Editing a minibinder against YhbY

The site on the bacterial ribosome assembly RNA-binding protein YhbY poses a mixed chemical problem: exposed nonpolar surface lies among lysines, an arginine and histidines, and a binder must accommodate them together. All structures and outcomes here are computed, and none comes from an experiment.

Target: MYLIGKPAKYLRGLGHHLSPMAMIGKEGITDNLVAAVDNVLNAHELVKVKLQDGCPYEKKEAAELLAQKTKSAIAQIIGKTFLLYRENKKLKDDKKISVPKK

Starting binder, 92 residues: NNNGNWSSAEIRRVKRRLSRQADNLVDEVFEAIKKLRAKGKLDEALVEAIFDKAYAVEALLSLKDITEGDLREVEELIVEIRALLAELRAGQ

Co-folded model of the target and the binder:
Amino acid sequence: MYLIGKPAKYLRGLGHHLSPMAMIGKEGITDNLVAAVDNVLNAHELVKVKLQDGCPYEKKEAAELLAQKTKSAIAQIIGKTFLLYRENKKLKDDKKISVPKK
Amino acid sequence: NNNGNWSSAEIRRVKRRLSRQADNLVDEVFEAIKKLRAKGKLDEALVEAIFDKAYAVEALLSLKDITEGDLREVEELIVEIRALLAELRAGQ
């Protein structure tokens, strides 16, 4: 579930400007957190997630588990954040992210 | 130059310290980007340069059998990122 190459580079560039919209704290990856991330991915296709103090997971483990639960791809893991991408084909063209194919 | 001779324990200790420094530095970069973008003063070329180096740091720190040489390269990259961050914060 890791994006690589031009798609990943493009999404990481967009991610530099995102504020985290989901946080993983001491309770870990709860059903409420998964639902919240799913909603952001449905609306925006891209979400930055931050690991807070007390998070019981290493950052790679957290990214992989949350990506699995949301059926999303990992575009970036850096610092205490990671970036998840999931295309929503039902979004209007002006709301979709135009990800490079190659 | 120094002929490094770190033990396995020293390598692990330095890796943990540099990982924390790198994570904290990336947090500082994100906060600077947020602040400068709000002021309309963000230099995107510097942001790209910073993250190219930050990705290199992340790749090195993810090595299964990281060496003293790899860790010294991480130290150098951290210094370079700090210099670029200072330039970014100076504006324009």
């Amino acid at each position: 579930m890791y994006l690589i190459g031009k798609p990943a580079k493009y999404l990481r560039g967009l991610g530099h400007h995102l504020s985290p919209m989901a946080m993983i704290g001491k309770e870990g990856i709860t059903d409420n957190l998964v639902a919240a991330v799913d909603n952001v991915l449905n609306a925006h296709e891209l979400v930055k997630v931050k690991l807070q103090d007390g998070c019981p997971y290493e950052k790679k483990e957290a990214a992989e588990l949350l990506a699995q639960k949301t059926k999303s791809a990992i575009a970036q893991i850096i610092g205490k954040t990671f970036l998840l991408y999931r295309e929503n084909k039902k979004l209007k063209d002006d709301k979709k992210i135009s990800v490079p194919k190659k | 130059n120094n002929n490094g001779n770190w033990s396995s324990a020293e390598i692990r200790r330095v890796k943990r310290r540099l990982s924390r420094q790198a994570d904290n530095l990336v947090d500082e970069v994100f906060e600077a980007i947020k602040k400068l973008r709000a002021k309309g003063k963000l230099d995107e070329a510097l942001v790209e340069a910073i993250f190219d180096k930050a990705y290199a740091v992340e790749a090195l720190l993810s090595l299964k059998d990281i060496t003293e040489g790899d860790l010294r390269e991480v130290e150098e990259l951290i210094v370079e990122i700090r210099a670029l961050l200072a330039e970014l914060r100076a504006g324009q």

At the start, the binder's first helix lays Val26 and Phe30 against target Ile78, on a strand. Binder Asp23 and Glu58 form salt bridges with target Lys59, while binder Arg37 and Glu44 hydrogen-bond to target His17. On the second helix, Val47 and Phe51 meet target His16, and Tyr55 reaches both helix and strand of the target.

1. After Val26Arg, the binder is predicted to bind far more loosely. Val26 rests against target Ile78 and Gly79, whereas the variant cannot be placed reliably. A long, charged side chain probably fits poorly against this nonpolar patch. Valine stays.

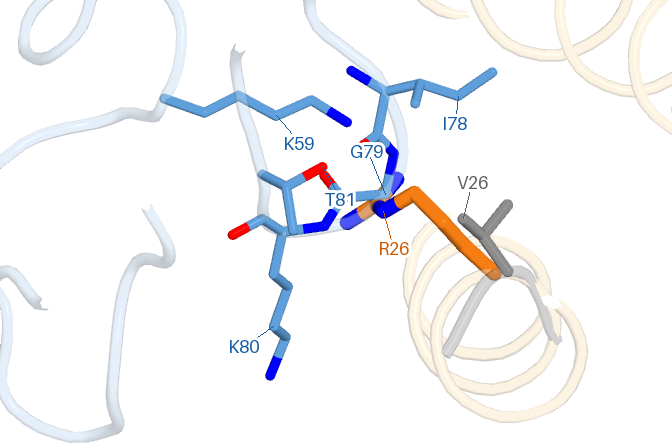
Val26Arg laid onto the earlier pose near target Ile78 and Gly79, with the old side chain gray, the new one orange and target residues blue. Each close-up shows one of several predicted models, with close polar atoms joined by dashes; only those that persist from model to model count as bonds in the text.

2. Once Tyr55Glu is introduced, the modelled interaction strengthens. Tyrosine lies against target Arg12, Gln76 and Ile78 and hydrogen-bonds to His16 and Gln76. Glutamate gives up the His16 bond, keeps the rest and adds a salt bridge with Arg12. That charge pairing plausibly explains the gain, and the edit is carried forward.

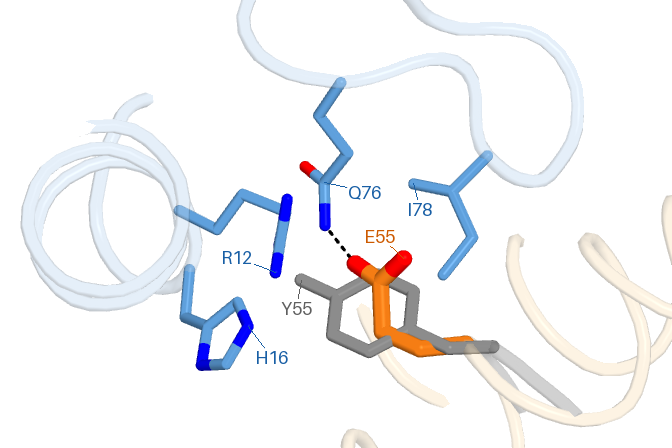
Tyr55Glu with target Arg12, His16, Gln76 and Ile78.

3. The variant with Asp23Leu, Ile33Leu and Phe51Arg is predicted to associate far less readily than the best design so far. It has no dependable bound arrangement. The edits remove the acid that pairs with target Lys59, alter a residue grazing His16 and His17, and replace a ring against His16 and Ile78 with a charge. Their effects cannot be separated, and all are dropped.

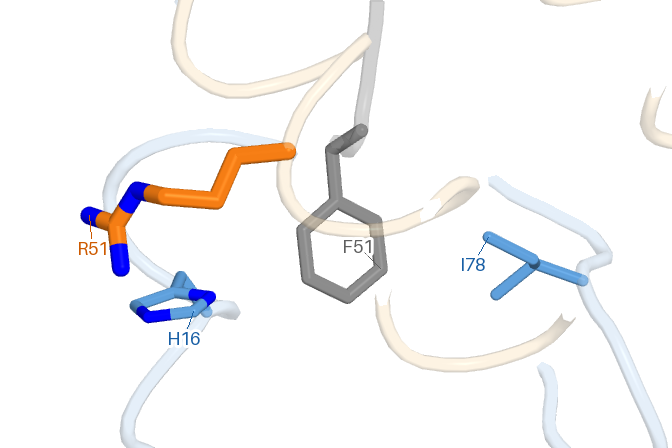
Phe51Arg with target His16 and Ile78.

4. As a result of Glu58Asp, computed affinity decreases. The shorter acid still pairs with target Lys59 but no longer touches Ile77, which suggests that reach matters as well as charge. A new salt bridge from binder Asp52 to target Lys9 does not compensate, so Glu58 stays.

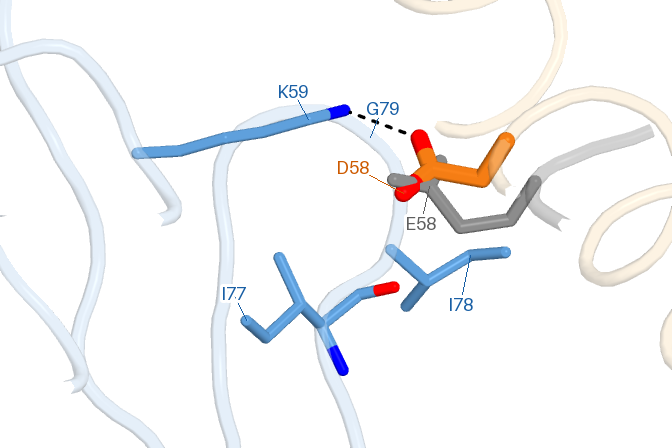
Glu58Asp with target Lys59, Ile77, Ile78 and Gly79.

5. With Asp23Asn, Asp27Met and Ala54Leu, predicted binding goes down sharply. Asp23 and Asp27 pair with target Lys59 and Lys80 respectively, and Ala54 just brushes Ile78; the variant's placement is uncertain. Losing the acids, or crowding by leucine, could be responsible. None is kept.

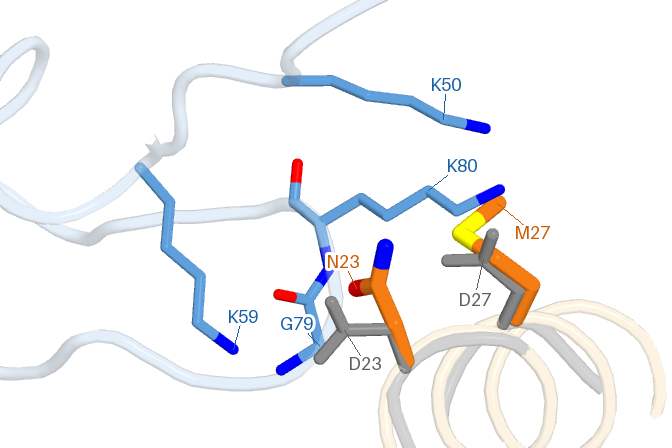
Asp23Asn and Asp27Met laid onto the earlier pose near target Lys50, Lys59 and Lys80.

6. With Gln21Glu, Glu55Arg and Arg72Glu, expected affinity sinks below that of the best design so far. Binder positions 21 and 72 make no lasting target contact in either form. Arg55 puts a positive charge beside target Arg12 in place of the salt bridge, and binder Glu58 loses touch with target Ile77. Repulsion is the likeliest cause, though it is not isolated. The set is discarded.

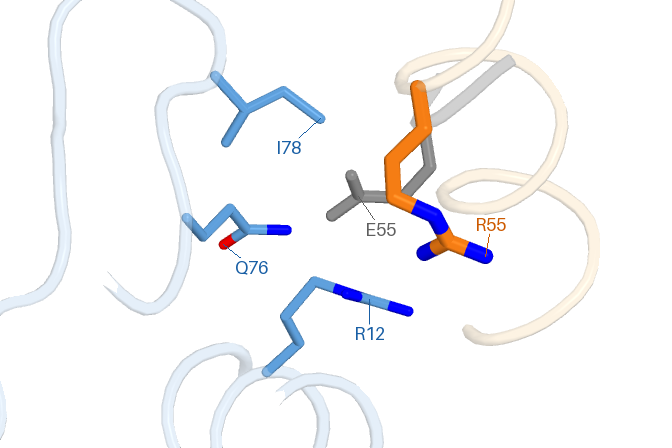
Glu55Arg with target Arg12, Gln76 and Ile78.

7. After Ile33Phe, Arg37Lys and Glu44Gln, the binder is predicted to bind much more loosely. Phe33 gains contact with target His16, but Lys37 lacks arginine's hydrogen bond to the His17 backbone, and Gln44 loses glutamate's bond to His17. Either the lost bonds or the added bulk could matter. All three are dropped.

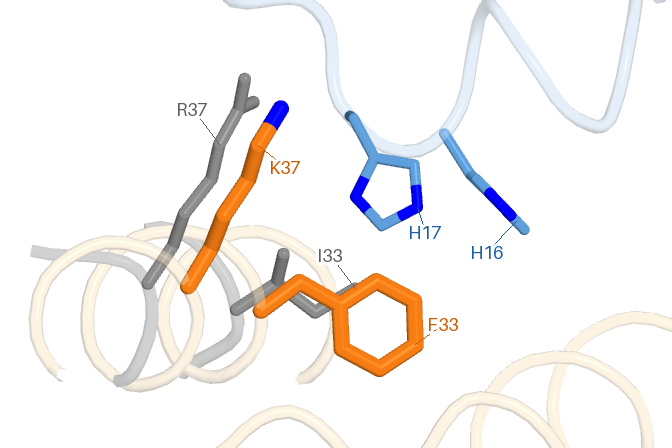
Arg37Lys and Ile33Phe with target His16 and His17.

8. Once Val26His is introduced, the modelled interaction weakens greatly. Valine's fit against target Ile78 and Gly79 gives way to a complex too uncertain to interpret. Like arginine, histidine is larger and more polar than valine, and either property may be the obstacle. Valine remains.

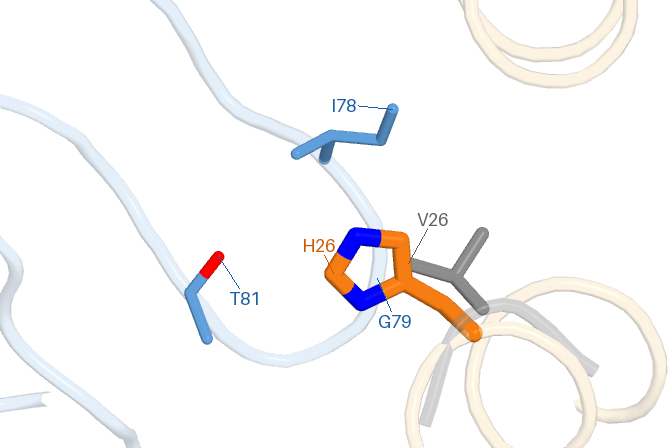
Val26His with target Ile78, Gly79 and Thr81.

9. The Glu55Ala variant is predicted to associate less readily than the best design so far. Alanine only grazes target Ile78, losing the salt bridge with Arg12 and the hydrogen bond to Gln76. Glutamate therefore seems to contribute through its own contacts, beyond being smaller than tyrosine, and it is retained.

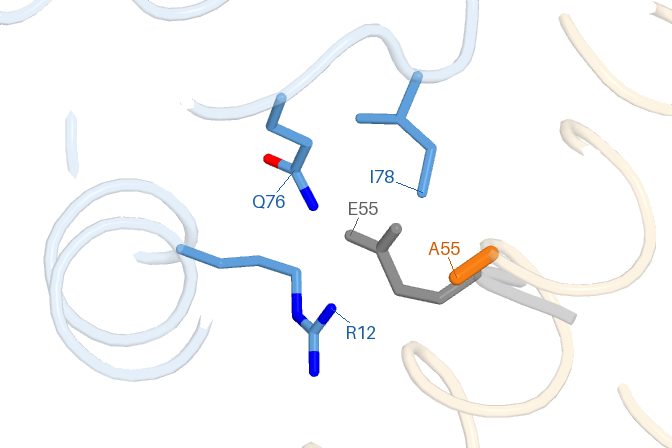
Glu55Ala with target Arg12, Gln76 and Ile78.

10. As a result of Ala22Phe, computed affinity increases. Alanine, on the first helix, has no regular target partner, while the ring reaches target Ile78. Binder Asp27 also gains a salt bridge with target Lys50, and binder Glu58 gains contact with Ile78 and a hydrogen bond to the Gly79 backbone. Covering more nonpolar surface may help seat the surrounding polar groups. The edit is carried forward.

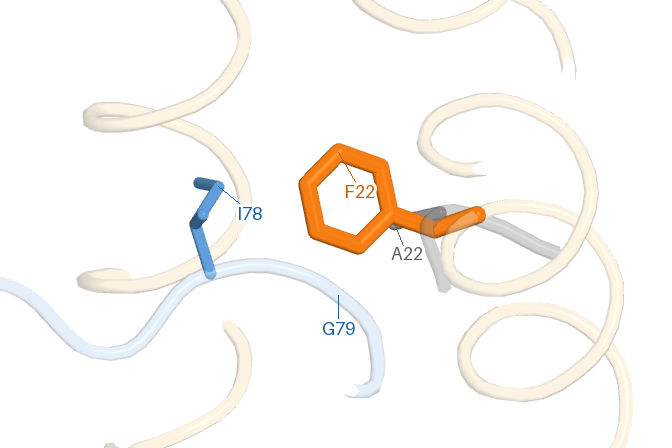
Ala22Phe with target Ile78 and Gly79.

11. With Arg37Glu, Glu55Tyr and Arg72Glu, predicted binding goes down. Glu37 hydrogen-bonds to target His17 but loses arginine's backbone bond and packing there. Tyr55 regains target His16 and Ile78 at the cost of the Arg12 salt bridge, and binder Glu48 loses its pairing with target Lys9. Position 72 stays out of contact. The result agrees with trial 2 without isolating tyrosine, and the set is dropped.

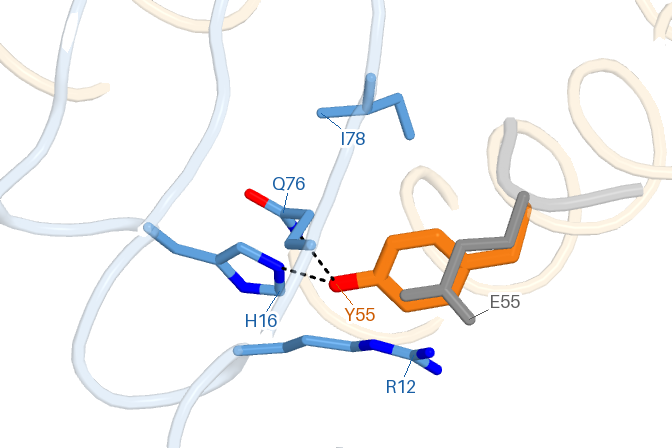
Glu55Tyr with target Arg12, His16, Gln76 and Ile78.

12. The Asp23Ser variant's expected affinity falls below that of the best design so far. Serine still sits against target Gly79 and Lys80 but cannot form the salt bridge with Lys59. This points to the charge as what matters, and Asp23 stays.

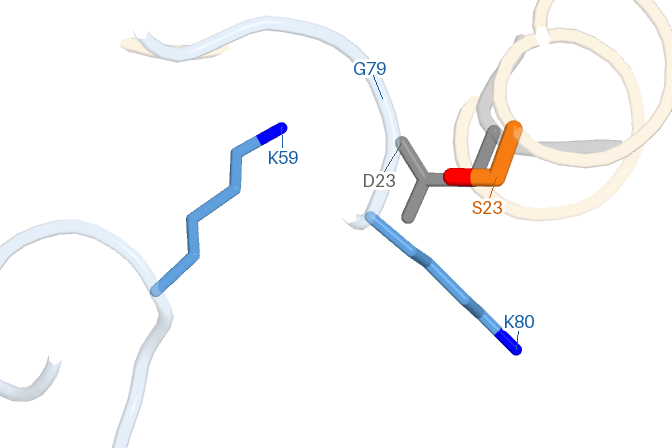
Asp23Ser with target Lys59, Gly79 and Lys80.

13. After Gly4Asn, Asp43Ser and Val57Ala, the binder is predicted to bind more tightly. Positions 4 and 43 lie in loops and 57 in the second helix, and none engages the target consistently before or after. Binder Ala54 loses contact with target Ile78. The contacts do not explain the gain; all three edits are carried forward.

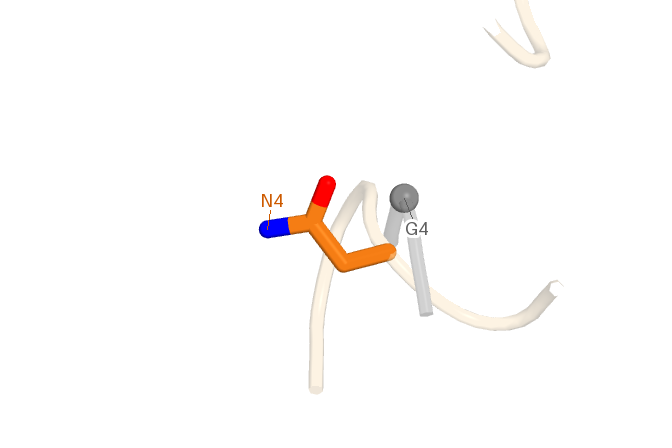
Gly4Asn, with no target residue close enough to draw.

14. Once Arg13Ile, Ala49Gln and Glu75Ala are introduced, the modelled interaction persists about unaltered. These binder positions, one on each helix, have no stable target contact in either form, which may explain their tolerance. The edits are not adopted.

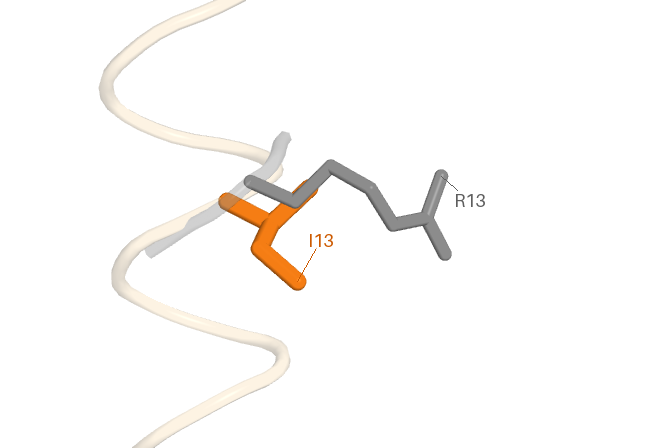
Arg13Ile, with no target residue near enough to show.

15. The Val26His variant, now made with Phe22 present, is predicted to associate far less readily than the best design so far. Histidine touches target Ile78 and Gly79 as valine does, but binder Phe30 moves from target Lys48 to Leu18 and Ser19. Binder Glu44 and Val47 lose their contacts with target His17 and His16 respectively. The larger residue appears to shift the wider interface, and valine stays.

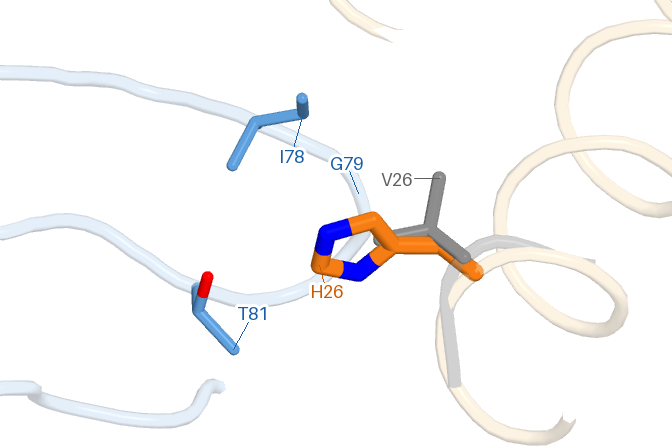
Val26His beside target Ile78, Gly79 and Thr81.

16. With Ile66Val, computed affinity roughly holds. Neither side chain at this binder loop position engages the target, so trimming a methyl group presumably changes little. Ile66 is retained.

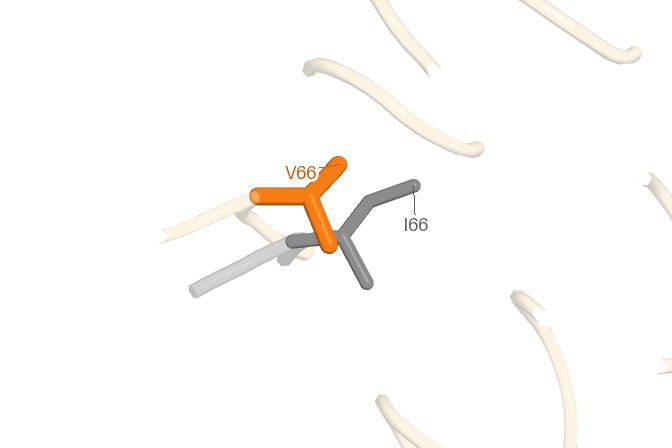
Ile66Val, with no target residue within drawing range.

17. For Arg37Lys, predicted binding stays about where it is. Arginine here simply rests against target His17; lysine does too, and adds a hydrogen bond. This suggests that the loss in trial 7 depends on the other edits, although the surrounding design differs. Arg37 stays.

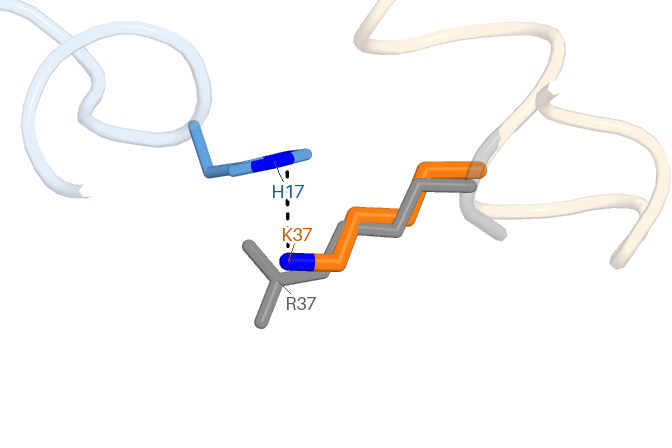
Arg37Lys with target His17.

18. The Ala49Gln variant's expected affinity stays about level with the best design so far. Neither residue at this second-helix position holds a target contact. Binder Asp52 gains a salt bridge with target Lys9, which, as in trial 4, comes with no improvement. The edit is not kept.

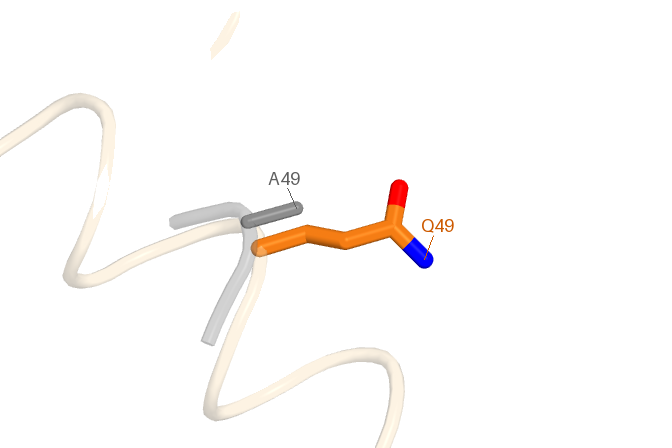
Ala49Gln, with no target residue close enough to draw.

The best design overall comes from trial 13. It carries Gly4Asn, Ala22Phe, Asp43Ser, Tyr55Glu and Val57Ala, has a confidently modelled interface, and is predicted to bind far better than the start.

Final binder: NNNNNWSSAEIRRVKRRLSRQFDNLVDEVFEAIKKLRAKGKLSEALVEAIFDKAEAAEALLSLKDITEGDLREVEELIVEIRALLAELRAGQ

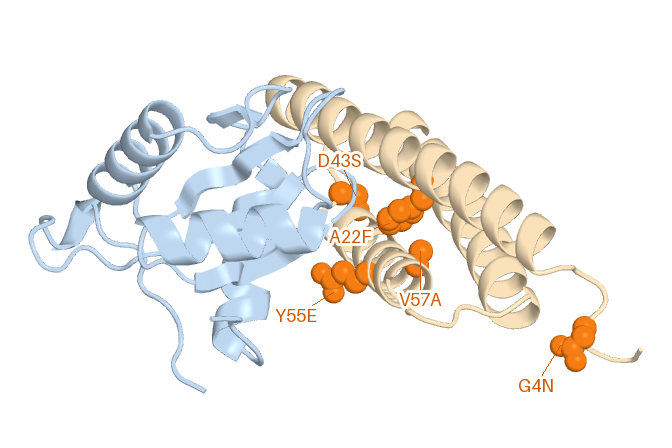
The final complex, with the target pale blue, the binder pale orange and side chains that differ from the start as orange spheres.

The predictions favor a nonpolar cover over target Ile78: a compact valine at binder position 26, flanked by phenylalanines at 22 and 30. Around it they favor acids matched to the target's positive charges. Binder Asp23 and the longer Glu58 pair with target Lys59, and binder Glu55 pairs with target Arg12 while hydrogen-bonding to Gln76.

Other final contacts are not tested singly: binder Asp27 with target Lys50 and Lys80, Val47 and Phe51 with target His16, and Glu44 with target His17. Binder position 37 accepts arginine or lysine. The predictions argue against large polar side chains at 26, against removing the acid at 23 or 55, and against shortening the acid at 58.